# Substitutions in a minibinder against a DinB family protein

The target is a DinB family protein from Acidobacteriota.

Target sequence: MKTLVDSFDRQFSALHQRSFEFVKLIPNEKLFWKPRQLNRTFATFSCGEYILRSAGKVEQTFGGITTRLWDDPFEWTLPEELSTVNSILKYLAEVEETRRQGLSLITTDEDLQREMPAPEKLKTIFEILLDTIARAEHFQGRAFATFQMFSDEKLPRI

Starting binder sequence: MNVELIFLVRTFILKGRREGSYSAFPEEFAEILELAREKLSEEDFAEFSRLMDRLRDGKHTDADLDRIAIILRK

Computed backbone of the complex, before any changes:
């Protein structure tokens, strides 16, 4: 049985669909709009950047699982060419394909107990996927909140 | 450690899986070997080149991918 693997598949699929529909709502000129930083102790990003960070985490995980080559999360930035709604939608589609192919390598729930470097130390695949969905959802949520500062458009349902 | 080479090889593998063929990207393959020749020792390059040929031809194993990763992290 692969009930746990199927649960992860549904979560990552739903995350992707929400992000894809969300990006369609963003005017190009607001994609990298930032709220004013008011002497805060941490940085605030645009809704476009939060979506790219969300998808980037998914890509890093499933690309790493697929290739055995884990990007250093602090040495790689998203490409500068991701500056329009259409280019971001294309990137999201490519990440979802990487996600589907990477998850297909995990065929049973027992496979979730296998360890991989990720990227700093060994973790089970279960721990890796759980951290990935948690971080990717966190970034999507921040993207939605940032969008709501300038738009009344209805957001995709969680 | 070969950050640029890691990025190029990782990207090549993902593109090949999406396309269903690693031989569909000959310019990317050539770029990888050119950079690897510059960055790797003669011994590592010889092994890396053999592993990359297997990857290009779709004849690689999981062990080949693991070995590529070890070489690139040196």
């Amino acid at each position: 049985m692969k009930t746990l693997v199927d649960s992860f598949d549904r979560q990552f699929s739903a995350l992707h669909q929400r992000s894809f529909e969300f990006v369609k709502l963003i005017p190009n000129e607001k994609l990298f709009w930032k709220p004013r930083q008011l002497n805060r102790t941490f940085a605030t990003f645009s809704c476009g950047e939060y979506i790219l960070r969300s998808a980037g985490k998914v890509e890093q995980t499933f690309g790493g699982i697929t290739t055995r080559l884990w990007d250093d999360p602090f040495e790689w930035t998203l490409p500068e060419e991701l500056s329009t709604v259409n280019s971001i939608l294309k990137y999201l589609a490519e990440v979802e394909e990487t996600r589907r192919q990477g998850l297909s390598l995990i065929t049973t729930d027992e496979d979730l107990q296998r360890e991989m470097p990720a990227p700093e130390k060994l973790k089970t695949i279960f721990e890796i996927l759980l951290d990935t969905i948690a971080r990717a959802e966190h970034f999507q949520g921040r993207a939605f909140a940032t969008f709501q500062m300038f738009s009344d458009e209805k957001l995709p349902r969680i | 450690m070969n950050v640029e080479l890691i990025f190029l090889v990782r990207t090549f593998i993902l593109k090949g899986r999406r396309e269903g063929s690693y031989s569909a990207f000959p310019e990317e393959f050539a770029e990888i070997l050119e950079l690897a020749r510059e960055k790797l020792s003669e011994e590592d390059f010889a092994e890396f080149s053999r592993l990359m040929d297997r990857l290009r031809d779709g004849k690689h194993t999981d062990a080949d991918l693991d070995r590529i990763a070890i070489i690139l992290r040196k």

All structures and all effects of sequence changes are computed predictions, not measurements.

## Trial 1: R10H + D66Y

The starting design is the first reference. Its R10, on helix 1, forms a salt bridge with target E59, hydrogen-bonds to the backbone of E59, Q60 and L69, and lies against G63, T67, L69 and D71. Binder D66, on helix 4, pairs with target R68. How does R10H + D66Y change affinity for the target?

It probably lowers it greatly, and no reliable complex is predicted. Histidine likely lacks arginine's reach and tyrosine lacks aspartate's charge, so either could be responsible.

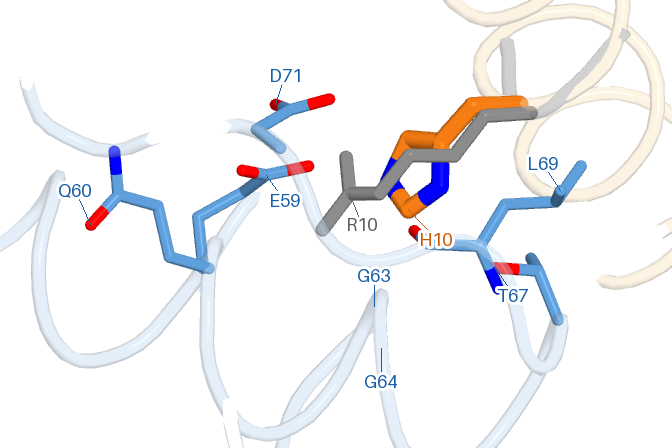
R10H overlaid on the reference pose, with the old side chain gray, the new one orange and target residues, including E59, Q60 and L69, blue. Throughout, dashed lines are the polar contacts of just the one model drawn; the description keeps to bonds found in a majority of the models.

## Trial 2: D66P + L72G

On binder helix 4, D66 pairs with target R68 and L72 rests against target L69. Does D66P + L72G disrupt the binder's association with the target?

Yes, predicted association is severely disrupted, with no dependable binding pose. Proline and glycine both tend to destabilize helices, so the damage may extend beyond these contacts.

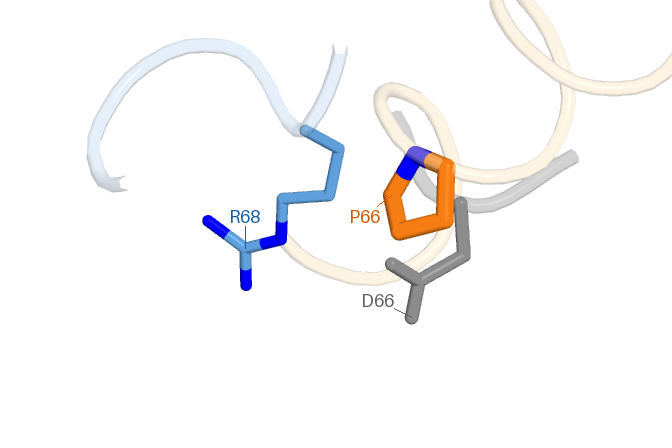
D66P overlaid on the reference pose, beside target R68.

## Trial 3: F7M + D66L

Binder F7, on helix 1, lies against target W76, while binder D66 offsets the charge of target R68. What does F7M + D66L do to affinity?

It lowers predicted affinity. M7 meets target P73 instead, and L66 touches R68 without a salt bridge. Binder R10 also loses its hydrogen bond to target Q60, and binder L14 leaves target G63. Losing the ring, the charge or both could explain the decline.

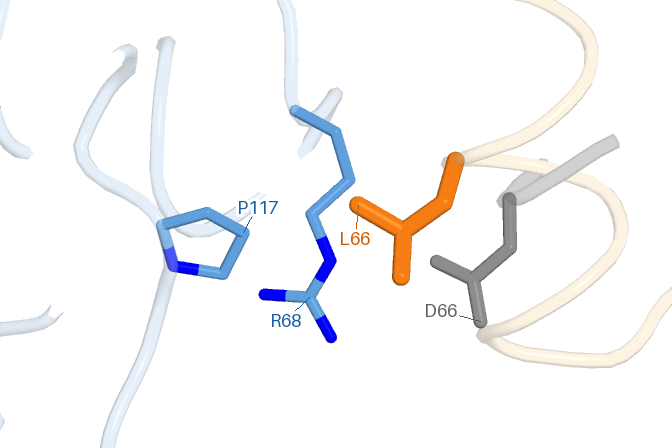
D66L with target R68 and P117.

## Trial 4: M1R + F7Y

M1, at the binder's N-terminus, has no lasting target contact, and binder F7 touches target W76. Is binding better after M1R + F7Y, or not?

Better, yes, in the prediction, and this variant becomes the reference. The contacts do not explain why: R1 finds no steady partner, Y7 only grazes W76, and the same contacts with target Q60 and G63 are lost as in trial 3.

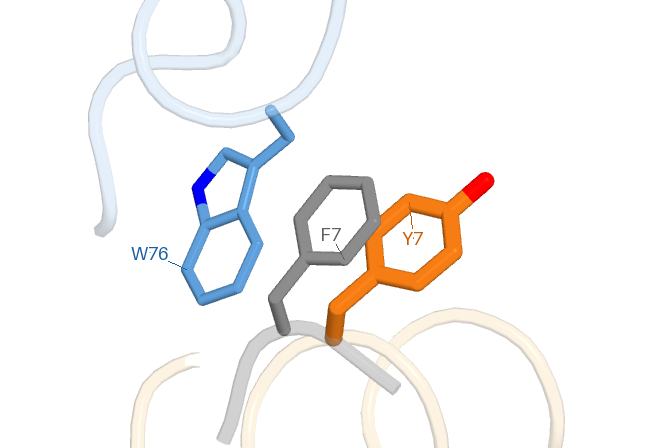
F7Y with target W76.

## Trial 5: L14R + F25E + D53F

Binder L14, on helix 1, sits against target T66 and T67. Binder F25, in a loop, and D53, on helix 3, have no regular target partners. How do these substitutions change affinity?

They probably lower it sharply, and the binder cannot be placed reliably. As only L14 was at the interface, a charge in its snug site is the natural suspect, though the other changes could disturb the fold.

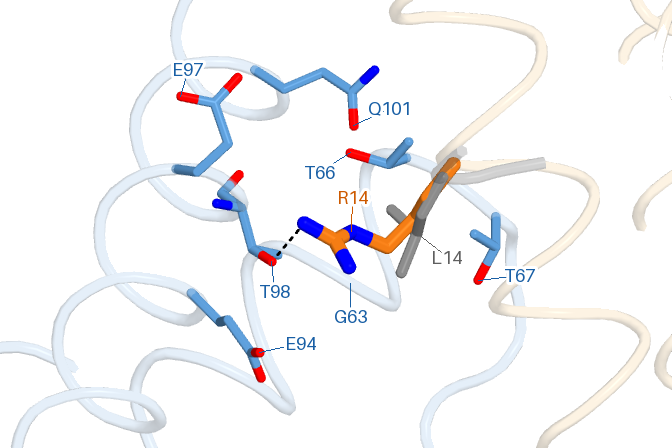
L14R with target residues including T66, T67 and E97.

## Trial 6: F12Y + R17V

On binder helix 1, F12 makes no consistent target contact, while R17 reaches target T66 and L105. Does F12Y + R17V disrupt association?

No, association is predicted to improve, and both substitutions join the reference. V17 settles against target Q101, and Y12 remains without a partner. A compact side chain may suit position 17, although an indirect contribution from Y12 is possible.

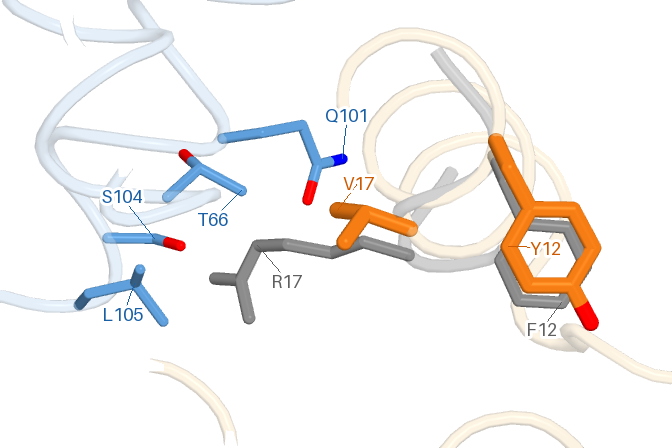
R17V and F12Y with target T66, Q101, S104 and L105.

## Trial 7: R10P + L65A + L72I

Binder R10 bonds to target E59 and the L69 backbone. On helix 4, binder L65 brushes target T66 and R68, and binder L72 meets target L69. What does R10P + L65A + L72I do to affinity?

It lowers modelled affinity drastically, leaving no credible pose. Proline cannot make arginine's bonds and may kink helix 1, which plausibly outweighs the milder changes on helix 4.

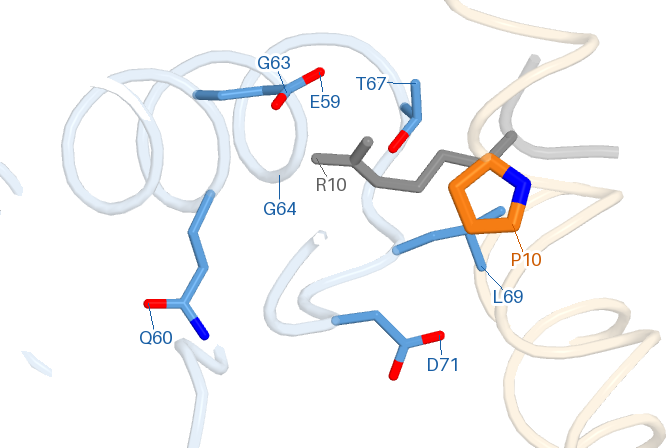
R10P with target residues including E59, G63 and L69.

## Trial 8: V3Y + V17L

On binder helix 1, V3 touches target W76 and V17 touches target Q101. Is binding better after V3Y + V17L, or not?

It is not: predicted binding is far worse. Y3 keeps the W76 contact, but L17 only skims target T66 and Q101. Binder R18 loses a hydrogen bond to the target E94 backbone, although the contacts with Q60 and G63 return. Added bulk at either position may shift how the helix sits.

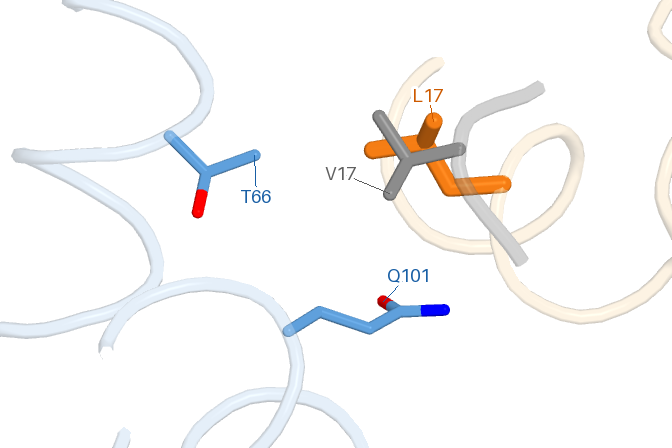
V17L with target T66 and Q101.

## Trial 9: I13Y + R73E

Binder I13, on helix 1, rests on target T67, and binder R73, on helix 4, forms a salt bridge with target D71. How does I13Y + R73E change affinity?

It probably lowers it greatly. Y13 spans target T66 and T67, while E73 loses the bridge and merely grazes target W70. Among other shifts, binder V3 and A69 separate from target W76 and R68, respectively. Crowding by tyrosine and repulsion between E73 and D71 are both plausible causes.

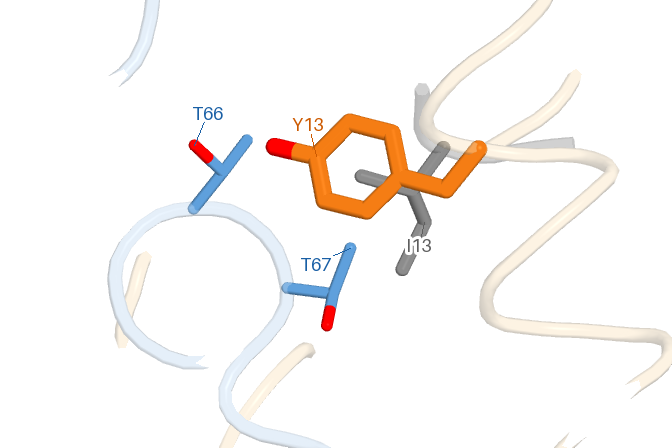
I13Y with target T66 and T67.

## Trial 10: Y7F + V17A + R73V

In the reference, binder Y7 lies against target W76, V17 against target Q101, and R73 pairs with target D71. Does Y7F + V17A + R73V disrupt association?

No, modelled association is promoted, and this variant becomes the reference. F7 and A17 keep the same partners, and V73 lightly touches target L69. Binder R1 now bridges to target D71, binder R18 gains a salt bridge with target E94, and binder A69 meets target L69. Alanine may let helix 1 seat better, but no single substitution can take the credit.

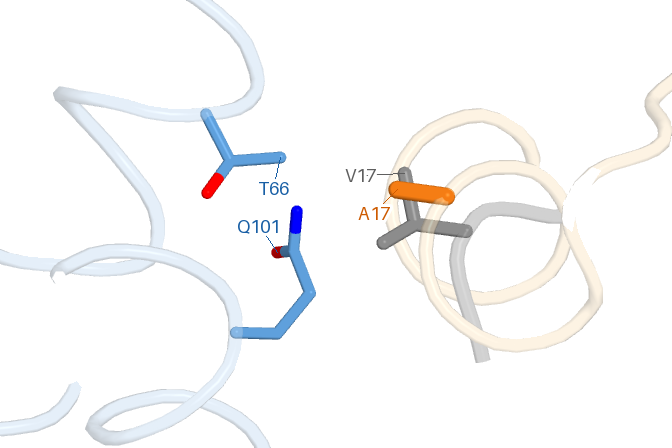
V17A with target T66 and Q101.

## Trial 11: A17Y + A69I

Binder A17 touches target Q101, and binder A69, on helix 4, nestles against target R68 and L69. What does A17Y + A69I do to affinity?

It lowers computed affinity steeply, and no trustworthy complex emerges. The alanines probably sit where the proteins approach closely, leaving too little room for one or both larger side chains.

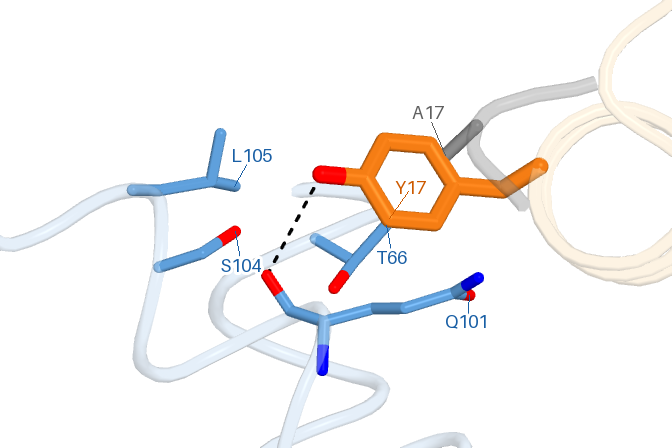
A17Y with target T66, Q101, S104 and L105.

## Trial 12: F7L + D66Q + V73G

Binder F7 contacts target W76, D66 pairs with target R68, and V73 grazes target L69. Is binding better after F7L + D66Q + V73G, or not?

No, it is predicted to be worse. L7 still meets W76, now joined by binder I6, but Q66 only brushes target R68 and P117, and G73 has no steady partner. Binder R1 also loses target D71. The missing salt bridges are a likely cost, perhaps alongside the missing ring.

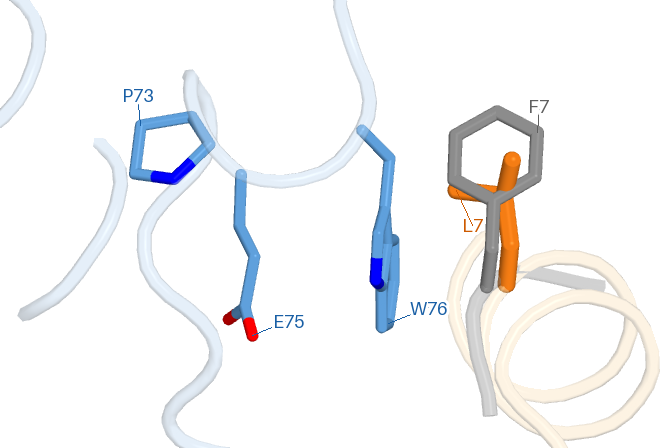
F7L with target P73, E75 and W76.

## Trial 13: R18Q + D66W

Binder R18, on helix 1, forms salt bridges with target E94 and E97, as binder D66 does with target R68. How does R18Q + D66W change affinity?

It probably lowers it a great deal. Q18 lies against target E97 and Q101, and W66 spreads over target R68, M116 and P117. Neutral packing apparently cannot replace the charge pairing at one or both sites.

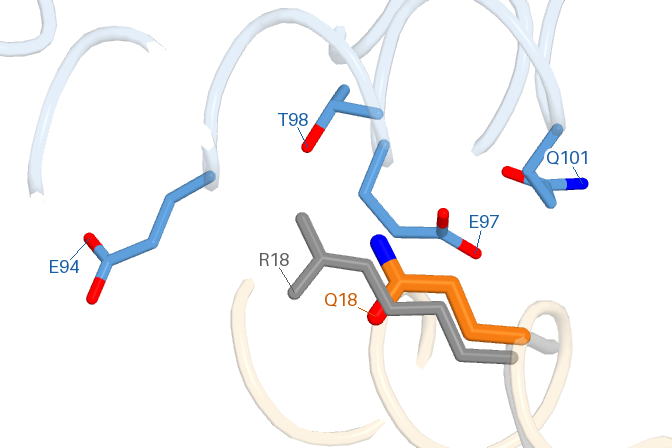
R18Q with target E94, E97, T98 and Q101.

## Trial 14: R10L + R18N + D62Q

Binder R10 pairs with target E59, R18 with target E94 and E97, and D62, on helix 4, with target R68 and R114. Does R10L + R18N + D62Q disrupt association?

Yes, severe disruption is predicted, and the binder's placement becomes uncertain. Each substitution removes a charge that complements the target, which likely explains the result without showing which matters most.

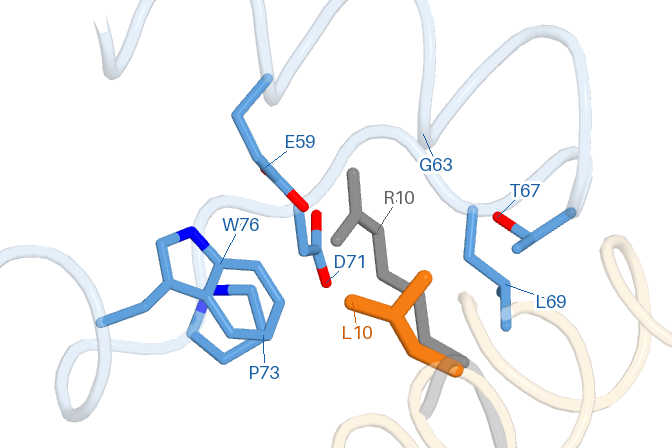
R10L overlaid on the reference pose, with target residues including E59, T67 and L69.

## Trial 15: R1E + A17I

Binder R1 forms a salt bridge with target D71, and binder A17 sits against target Q101. What does R1E + A17I do to affinity?

It lowers expected affinity. E1 has no stable partner, while I17 retains Q101. Some packing is gained elsewhere, but binder R18 loses its bridge to target E94 and binder A69 leaves target L69. Charge reversal near D71 and extra bulk at position 17 may both contribute.

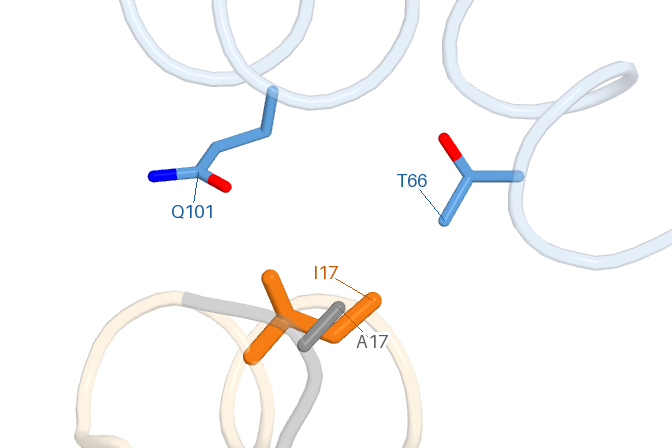
A17I with target T66 and Q101.

## Trial 16: I13Y + D66Q

Binder I13 rests on target T67, and binder D66 pairs with target R68. Is binding better after I13Y + D66Q, or not?

No, modelled binding is far worse, with no convincing pose. Both substitutions appeared in earlier unfavorable variants, consistent with limited room at position 13 and a preference for negative charge at 66, though neither is tested alone.

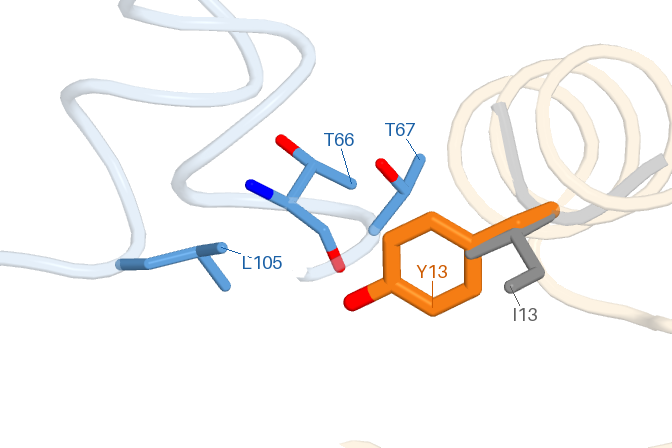
I13Y overlaid on the reference pose, with target T66, T67 and L105.

## Trial 17: L14Q + D66W

Binder L14 covers target T66 and T67, while binder D66 bridges to target R68. How does L14Q + D66W change affinity?

It probably lowers it sharply. Q14 keeps only T67, and W66 again lies across target R68, M116 and P117 without a salt bridge. Polar glutamine may suit the threonines' methyl groups less well than leucine does, though the lost charge could also account for the drop.

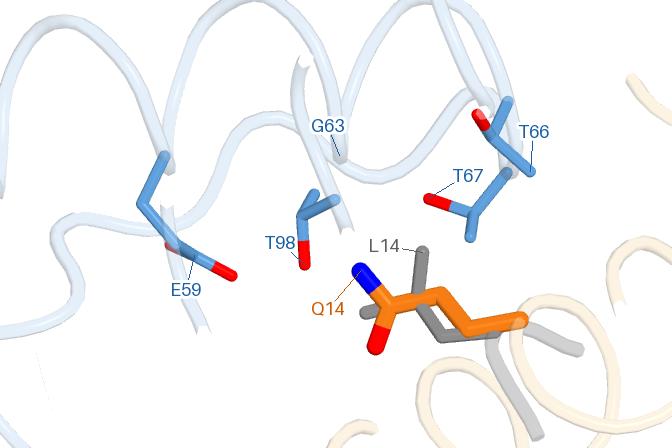
L14Q with target residues including G63, T66 and T67.

## Trial 18: V9Y + R18K

Binder V9, on helix 1, touches target L69, and binder R18 bridges to target E94 and E97. Does V9Y + R18K disrupt association?

Yes, association is predicted to weaken. Y9 stays on L69, but K18 pairs only with E97. Binder I6 loses target L69, and binder R10 loses both target G63 and its hydrogen bond to the L69 backbone. Tyrosine may displace its neighbors, and lysine may span the glutamates less well than arginine's broad tip.

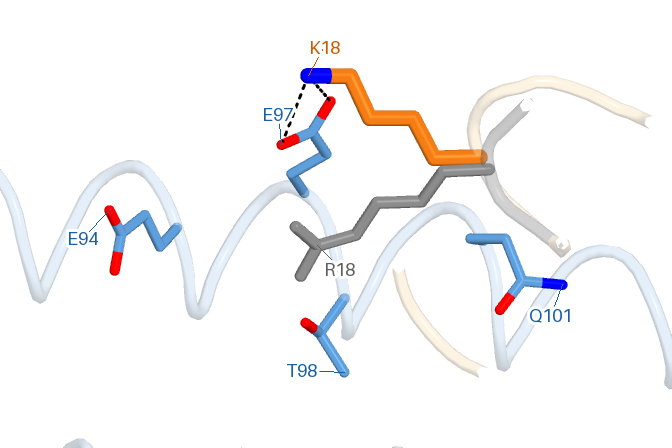
R18K with target E94, E97, T98 and Q101.

## Trial 19: D62R + A69L

Binder D62 pairs with target R68 and R114, and binder A69 fits against target R68 and L69. What does D62R + A69L do to affinity?

It lowers predicted affinity greatly, leaving no reliable bound arrangement. R62 would likely repel the target's arginines, and leucine may crowd the loop that alanine fits against.

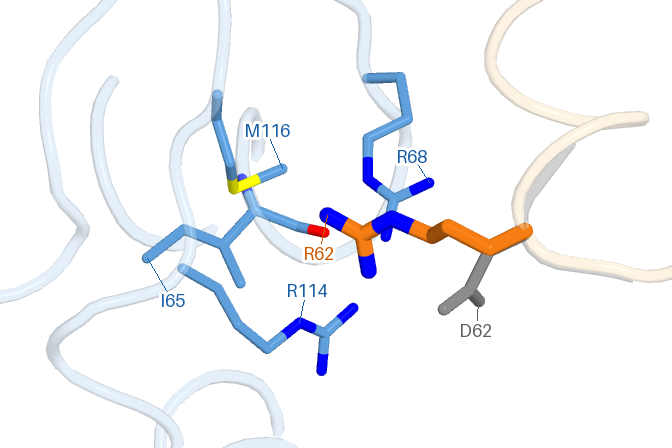
D62R overlaid on the reference pose, with target I65, R68, R114 and M116.

## What this target wants from a binder

The best design overall is the reference from trial 10. It differs from the start by M1R + F12Y + R17A + R73V and has far better predicted binding, with a confidently modelled interface.

Final binder sequence: RNVELIFLVRTYILKGAREGSYSAFPEEFAEILELAREKLSEEDFAEFSRLMDRLRDGKHTDADLDRIAIILVK

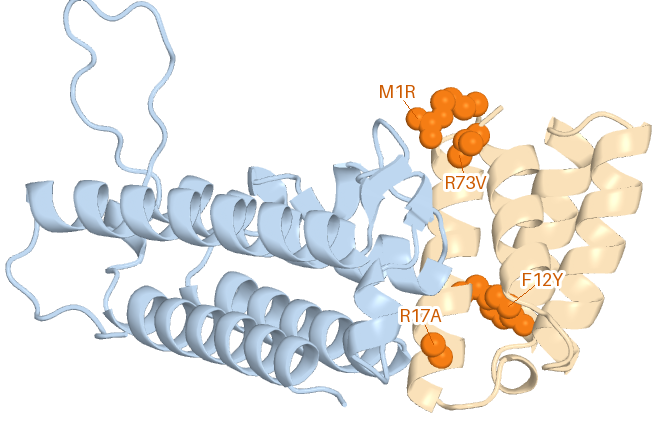
The whole final complex, with the target pale blue, the binder pale orange and side chains that differ from the start as orange spheres.

Because every trial combines substitutions, preferences at single positions are inferences. On binder helix 1, the predictions favor arginine at 10, to engage target E59 and the nearby backbone, and at 18, to span target E94 and E97. They also favor aliphatic side chains, with binder I6 and V9 on target L69, I13 on target T67, and L14 on target T66 and T67. Position 7 does best with an aromatic ring beside target W76, and position 17 with a small residue beside target Q101.

On binder helix 4, the predictions favor aspartates at 62 and 66 facing target R68, with D62 also reaching target R114, and alanine at 69 and leucine at 72 against target L69. An arginine at binder position 1 can pair with target D71.

The changes to avoid, as predicted, are neutralizing or reversing the charges at binder positions 10, 18, 62 and 66, adding bulk at 9, 13, 17 or 69, making 14 polar, and putting proline or glycine into the contacting helices.